The target is a nitroreductase from Actinomycetota, and the binder is a nanobody; each chain is numbered sequentially from its first residue.

Target sequence: MADAHTFLYRKTGGRIGARVPGGRGRMLLLDHVGAKSGTLRTSPLLYVPDGDNLVLVASKGGFPKNPAWFHNLKANPETYVQVDDERRRVHTRLATATERPRLWDLAVTVWPGYEDYRRRTDREIPLVVLEPA

Starting binder sequence: QVQLVESGGGLVQAGGSLRLSCTASGYTISDFIMAWYRQAPGKERELVAAISTGGDAGYADSVKGRFTISRDNTKNTVSLQMDSLKPEDTAVYYCNALDLRGTRTTYKSFWGQGTQVTVSS

In silico complex, binder last:
């Protein structure tokens, strides 16, 4: 459940809720519109910095299906994120085949558990690149 | 596994105070974000107050300055002190524990059964 996490993150500009317990990586808040419902949702997600871009891993904890936010971003790729106290407009896209190996390695440095998740599923875990819009 | 039991609800006159308590069993709450939600008849459940693992609190605008959330990890409890109560605070209040360990896509959330708070005019 993200409501209390999102709430504290928003109220404090990320001072509370941006750090991952255990000291690895940071969280952002992703706005995404339900592809069927049209309802705006906000999800706290770990992100991978890559220059001016941010990368999200659609792992769903190694589950065989992609998370809802991934499908929602495919339907509506222009959205907003909050990173700490800053709200940013982003354009979202899938990582290209060329950049994927590098981005996957970066993601594993942020959260080594992504390798475990990859082993638990037959699907290729999507990497979503958030570009400044 | 985690069981949350709320207590301290009841009937109180407007302007009065109540203190809700939530005790966890089966797990320690030290790694959990703790929160109080409320649901009035015919309304959606809303977050009232939340407290981080480190003790920093946030409040809904409707209760800021009147309610205080606190946690005692050694007693495995979270409390909500409710002062200057208004009839619009009438609701069932629910304790919530959010386990942040693991990935953000697999958060585990645990709920208490709720305790009724009724504020009369």

Everything said here about structure, binding and the ranking of variants comes from computation, and none of it has been measured.

The first round makes three replacements together, D56L + L100M + T105S, in the starting binder, which serves as the first parent sequence. D56 lies in CDR2 and rests against the target's I16. L100 and T105 are both in CDR3: L100 packs against P21 of the target, and T105 hydrogen-bonds to the backbone of the target's G61. The triple variant ranks level with the parent sequence, so the parent stays as it was. L56 still covers I16, M100 reaches H5 as well as P21, and S105 keeps the hydrogen bond to G61 while also touching K60. Elsewhere, the binder's R104 gains a salt bridge with D3 and packing on P44, and S52 reaches I16. The likely reason for the near tie is that each replacement preserves the main contact of the residue it replaces: leucine and methionine are both flexible and nonpolar, and serine keeps threonine's hydroxyl. The added contacts bring no predicted gain.

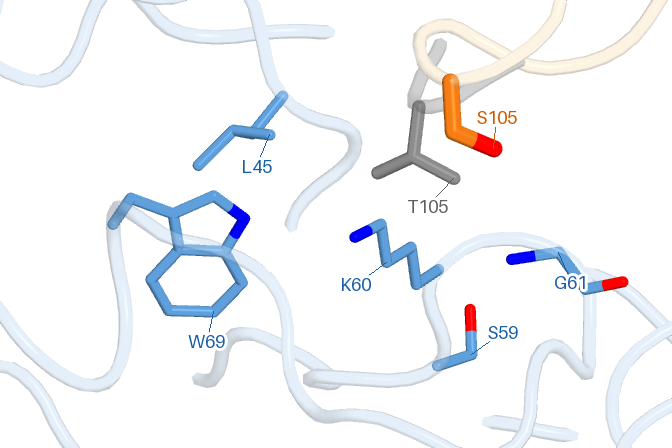
T105S in close-up, with the old side chain in gray, the new one in orange and the target's L45, S59, K60, G61 and W69 in blue. Here and below, any dashes link polar atoms that lie close in one sampled model; the text goes by what most predictions agree on, which may be fewer bonds.

Round two combines D56N + Y59T + T103R. D56 again starts from its contact with I16. Y59, also in CDR2, only grazes F7 and K11 of the target, and T103 in CDR3 makes a similarly light contact with the target's W111. This combination is predicted to destabilize the complex severely, and the parent sequence is kept. The model no longer settles on a reliable placement for the binder, so there are no new contacts to interpret. The set removes a negative charge, swaps an aromatic ring for a small polar side chain and adds a long positive one. Any of these could plausibly hurt, but the round cannot say which does.

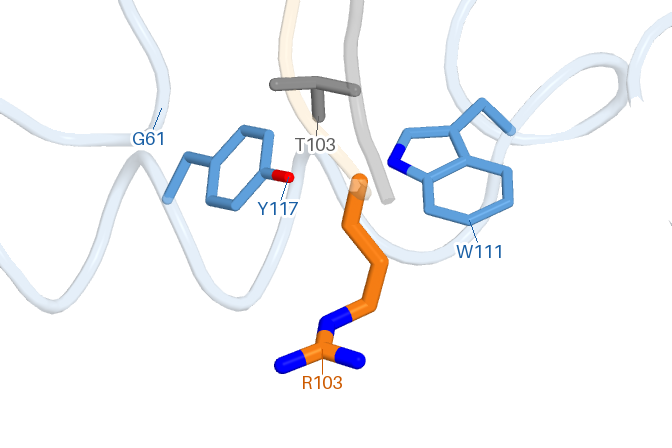
T103R laid onto the pose of the earlier design, with the target's G61, W111 and Y117.

The next round tests a single replacement, S109D, near the end of CDR3. S109 has no lasting contact with the target. Predicted affinity is far lower with aspartate, and the parent sequence carries on unchanged. Once more the binder has no dependable predicted position. Aspartate brings a negative charge where serine was small and neutral, but the contacts do not show why that should cost so much. A residue can matter without touching the target, and this one may be such a case.

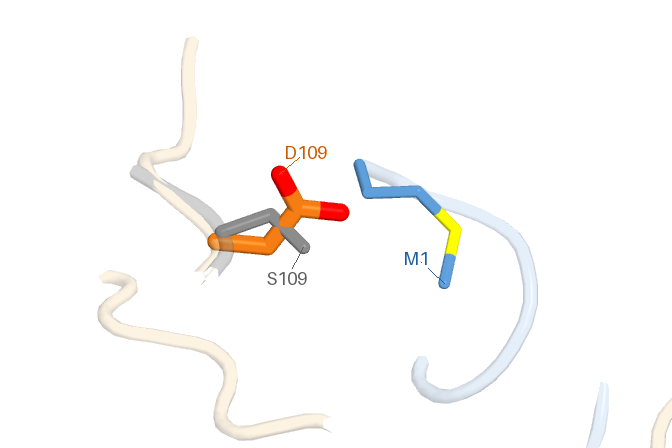
S109D laid onto the pose of the earlier design, with the target's M1.

D56L now returns, this time alone. The parent's D56 still sits against I16, a nonpolar neighbor that might seem to welcome leucine. The variant scores far below the parent sequence, which is retained. The predicted pose is no longer trustworthy, whereas the same replacement in the first round, accompanied by L100M and T105S, kept its place on I16. One inference is that losing the aspartate's charge leaves the binding mode less secure, with the outcome depending on the rest of the sequence. The contacts do not explain how the two companions offset that loss.

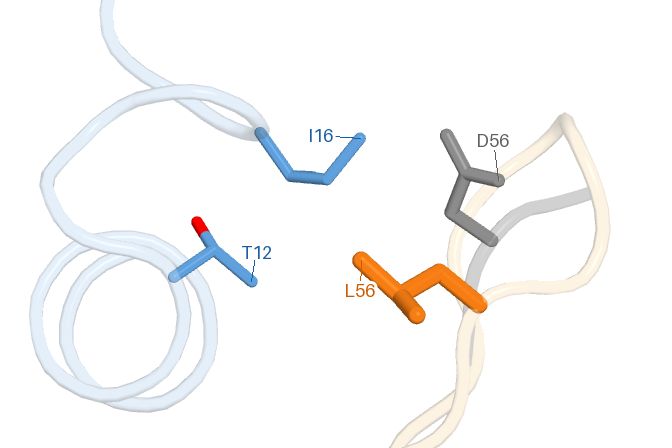
D56L in close-up, with the target's T12 and I16.

Next comes T103G, in the middle of CDR3. T103 has only its light touch on the target's W111 to give up. This variant ranks better, and it becomes the new parent sequence. G103 itself does little, brushing V20 of the target. The larger change is next door, where R104 now forms a salt bridge with D3 and packs on P44. There are losses too: I33 no longer packs on L8, and Y107 no longer packs on H5. Glycine has no side chain and is unusually flexible, which may give the loop the freedom to present R104. That remains an inference, since R104 made the same contacts in the first round without any gain in rank.

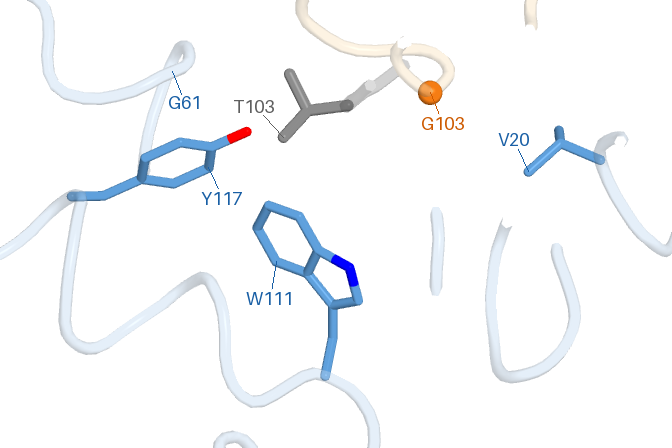
T103G in close-up, with the target's V20, G61, W111 and Y117.

With G103 in place, the following round tries Y107F. Y107, in CDR3, has no steady contact with the target in this parent. The replacement removes only the tyrosine's hydroxyl and keeps the aromatic ring. The variant ranks worse, and the parent sequence is unchanged. F107 lightly touches D3, H5 and M27, and I33 recovers its packing on L8. On paper those are small gains, so the contacts do not account for the drop. Counting contacts alone would have given the wrong guess here.

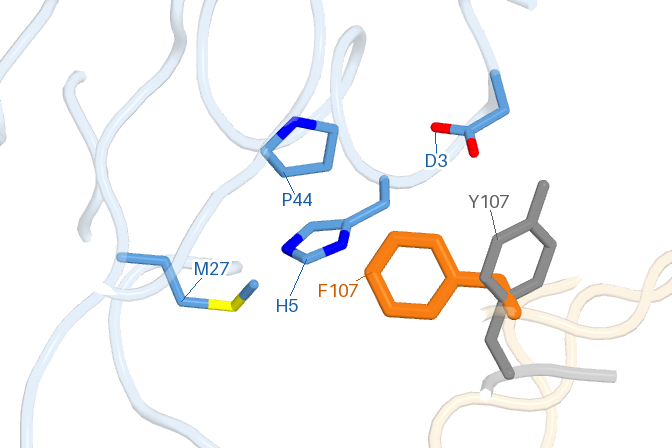
Y107F in close-up, with the target's D3, H5, M27 and P44.

R101I follows, also in CDR3. R101 makes only slight contact with the target's P21. Predicted affinity is lower, so the parent sequence keeps its arginine. I101 finds no steady partner, and R104 loses both its salt bridge with D3 and its packing on P44. The loss of a charge pair next to an acidic target residue fits the poorer rank. Why a change at 101 should disturb R104 is not clear from the contacts.

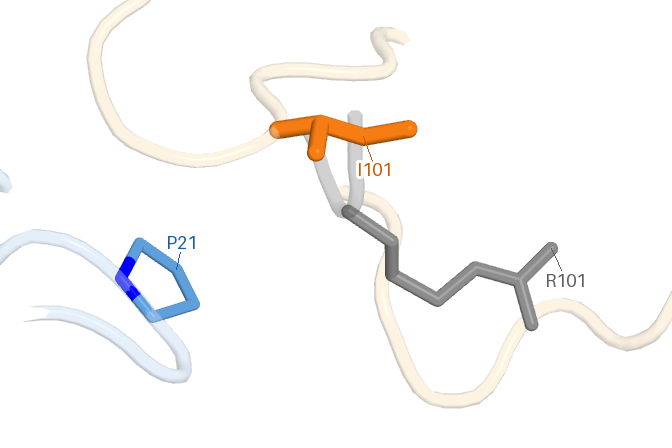
R101I in close-up, with the target's P21.

The next replacement is T106K, two positions beyond R104. T106 has no steady contact with the target. The variant is predicted to destabilize the complex, and the parent sequence stands. K106 comes close to R120 of the target, and both are positively charged. Repulsion between them is the likely reason. A positive charge that may help at 104, near D3, is poorly matched just two residues along the same loop.

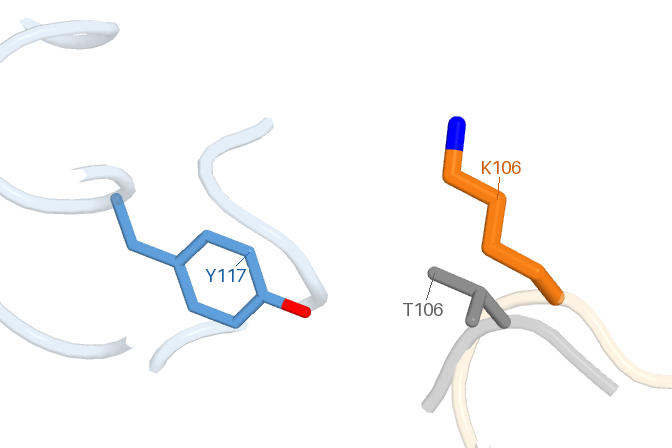
T106K in close-up, with the target's Y117.

L98P moves to the start of CDR3. L98 packs on the target's H5, placing a nonpolar side chain against the helix near the start of the target chain. The variant scores far below the parent sequence, which is kept. The model has no firm placement for it. Proline is smaller than leucine and also stiffens the backbone, so lost packing and a constrained loop are both plausible causes. The prediction does not separate them.

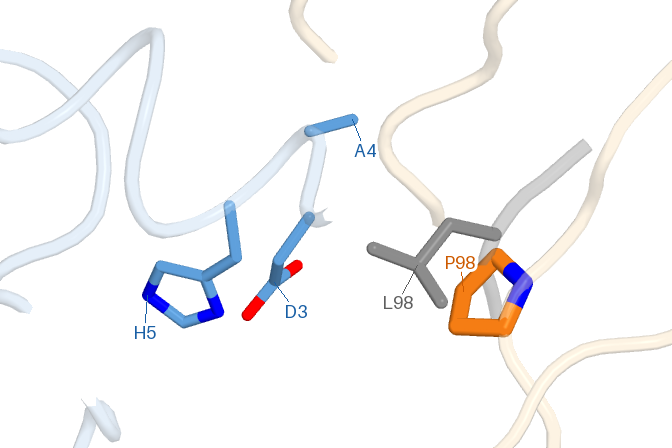
L98P in close-up, with the target's D3, A4 and H5.

Three replacements arrive together next: I33L + G58A + Y107L. I33, in CDR1, packs on H5. G58, in CDR2, barely meets F7 and L8, and Y107 still lacks a steady partner. The combination ranks far better and becomes the new parent sequence. L33 now packs on A4, H5 and L8, A58 packs on F7 and K11, and L107 makes a faint contact with D3. Around them, Y37 gains a hydrogen bond to the backbone of A2, and R104 adds packing on H5. The broader nonpolar contact at 33 and 58 is a reasonable explanation, but the three were never tested apart, so the credit belongs to the set.

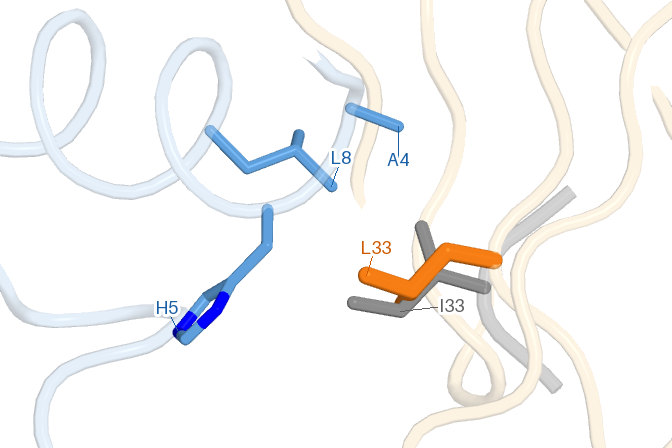
I33L in close-up, with the target's A4, H5 and L8.

From this new parent, the next round tries A50I + S52Y + L100W. A50 and S52 are in CDR2, with A50 packed on F7 and L8 and S52 on I16. L100, in CDR3, now packs on H5. Predicted affinity falls far below that of the parent sequence, which remains in use. No reliable arrangement of the complex emerges. All three side chains grow, two of them into large aromatics, so crowding in a closely packed interface is the likely problem. Which position suffers most cannot be told.

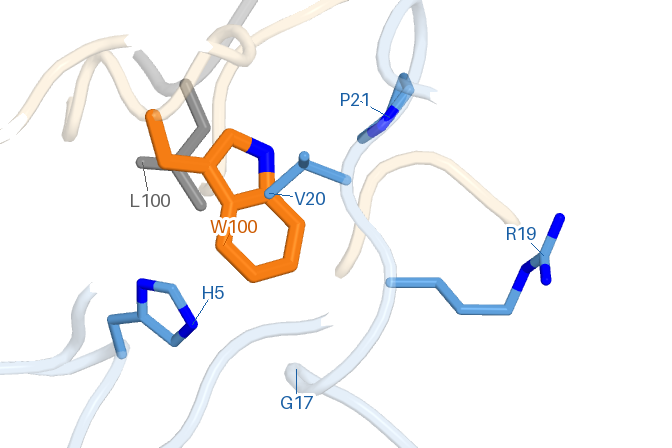
L100W in close-up, with the target's H5, G17, R19, V20 and P21.

D56V + Y59F + R104V is the next set. In this parent, D56 forms a salt bridge with the target's R15 as well as packing on I16. Y59 makes a hydrogen bond to K11 through its own backbone. R104 is the busiest of the three, with a salt bridge to D3, a hydrogen bond to H5, and packing on H5, M27 and P44. The triple variant ranks far worse, and the parent sequence is left alone. The predicted binding mode is lost. Valine cannot carry charge, so the set gives up two salt bridges at once, which probably explains much of the damage. The share due to each replacement is unknown.

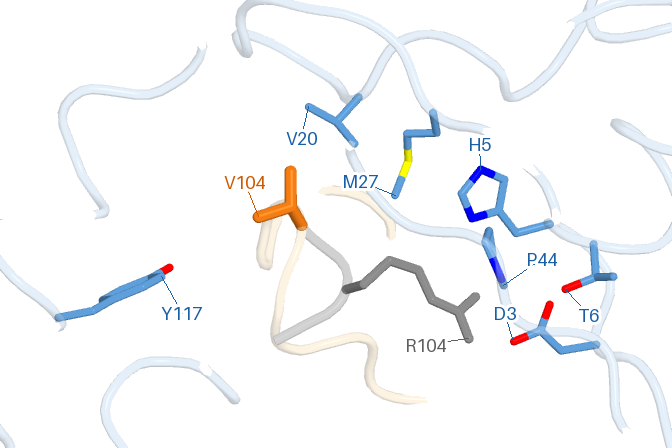
R104V laid onto the pose of the earlier design, with the target's D3, H5, T6, V20, M27, P44 and Y117.

Then comes Y59W + L98Q + L107V. Y59 offers its backbone hydrogen bond to K11, L98 packs on D3 and H5, and L107 only skims D3. The set is predicted to destabilize the complex badly, and the parent sequence continues. W59 has slight contact with F7 and K11 but no longer makes the backbone hydrogen bond. Q98 forms a hydrogen bond to D3 yet gives up the packing, and V107 has no steady contact. Y37 also shifts its hydrogen bond from the backbone of A2 to that of A4. Trading nonpolar packing at 98 for one polar contact looks like a poor exchange, though the other two changes may contribute.

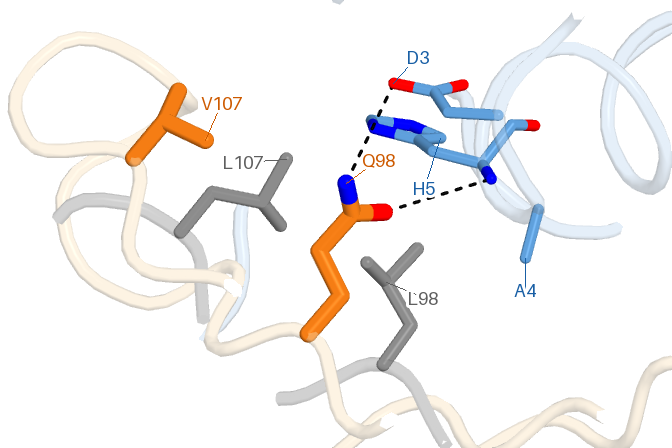
L98Q and L107V in close-up, with the target's D3, A4 and H5.

S52T + R101K + L107P are tried next. S52 packs on I16, R101 lightly touches P21, and L107 makes its faint contact with D3. The variant scores below the parent sequence, so nothing is carried forward. T52 actually widens its contact, covering L8 as well as I16. K101 and P107, however, have no steady contact, and L98 loses its packing on H5. That last loss fits the lower rank, since it weakens the nonpolar contact with the helix. The gain at 52 does not make up for the set as a whole.

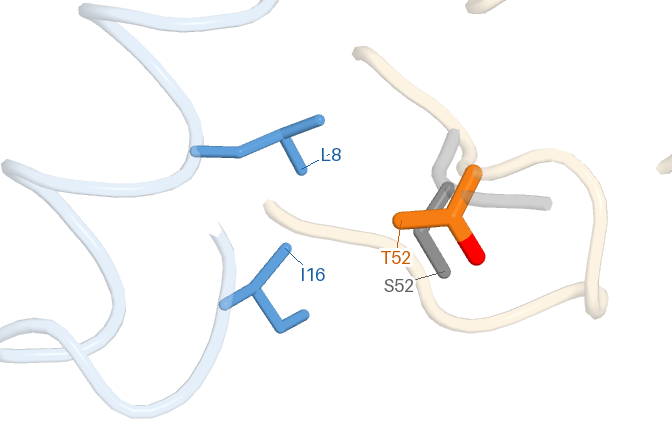
S52T in close-up, with the target's L8 and I16.

One more combination is made from the same parent: A50V + L98I + R104P. A50 packs on F7 and L8, L98 on D3 and H5, and R104 holds its salt bridge with D3 along with its contacts to H5, M27 and P44. Predicted affinity is far lower, and the parent sequence is not replaced. V50 keeps its neighbors and adds A4, but I98 only brushes A4 and H5. P104 packs instead on the target's L46, W111 and Y114. Y59 loses its backbone hydrogen bond to K11, and the binder's K64 now lies near that same lysine, placing two like charges close together. The missing salt bridge to D3 is a likely part of the cost, because proline has no charge to offer.

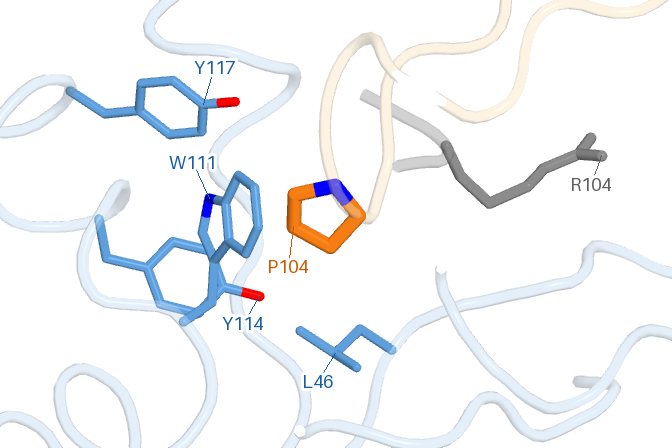
R104P in close-up, with the old binder laid onto the new pose and the target's L46, W111, Y114 and Y117.

The best design is therefore the one that combines T103G with I33L + G58A + Y107L, and it ranks far better than the starting binder.

Final binder sequence: QVQLVESGGGLVQAGGSLRLSCTASGYTISDFLMAWYRQAPGKERELVAAISTGGDAAYADSVKGRFTISRDNTKNTVSLQMDSLKPEDTAVYYCNALDLRGGRTTLKSFWGQGTQVTVSS

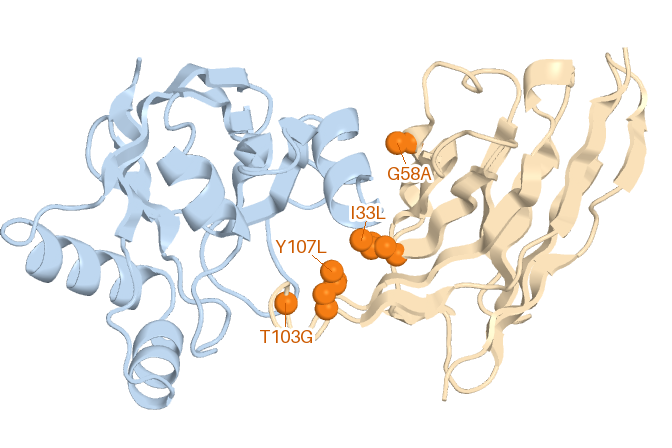
The whole final complex, with the target in pale blue, the binder in pale orange and the side chains that differ from the start shown as orange spheres.

What does this target want from a binder? The predictions favor a nonpolar center ringed by well-placed charges. The center faces the target's A4, H5, F7 and L8, and is filled by the binder's L33, L47, A50, A58 and L98. Leucine suits 33, and small alanines suit 50 and 58, though the changes at 33 and 58 were tested only as part of a group. At 98 leucine is the safest choice: proline fails alone, while glutamine and isoleucine appear in sets that fail.

Around that center, the target's D3 calls for a positive side chain, supplied by R104; both sets that remove this arginine rank far worse. On the other side, the target's K11 and R15 favor negative partners, supplied by the binder's D61 and D56. Keeping D56 is prudent, since leucine there is costly alone, though tolerated in one combination. Y59 adds a backbone hydrogen bond to K11, and every set that changes it does badly.

In the rest of CDR3, the predictions favor glycine over threonine at 103 and arginine over isoleucine at 101. They advise against lysine at 106, near the target's R120, and against aspartate at 109. Position 107 is less settled: leucine belongs to the best design, but phenylalanine lowers the rank in an earlier parent without a clear cause. Finally, large aromatic replacements at 52 and 100 occur together in a set that fails, so bulk there deserves caution rather than a firm ban.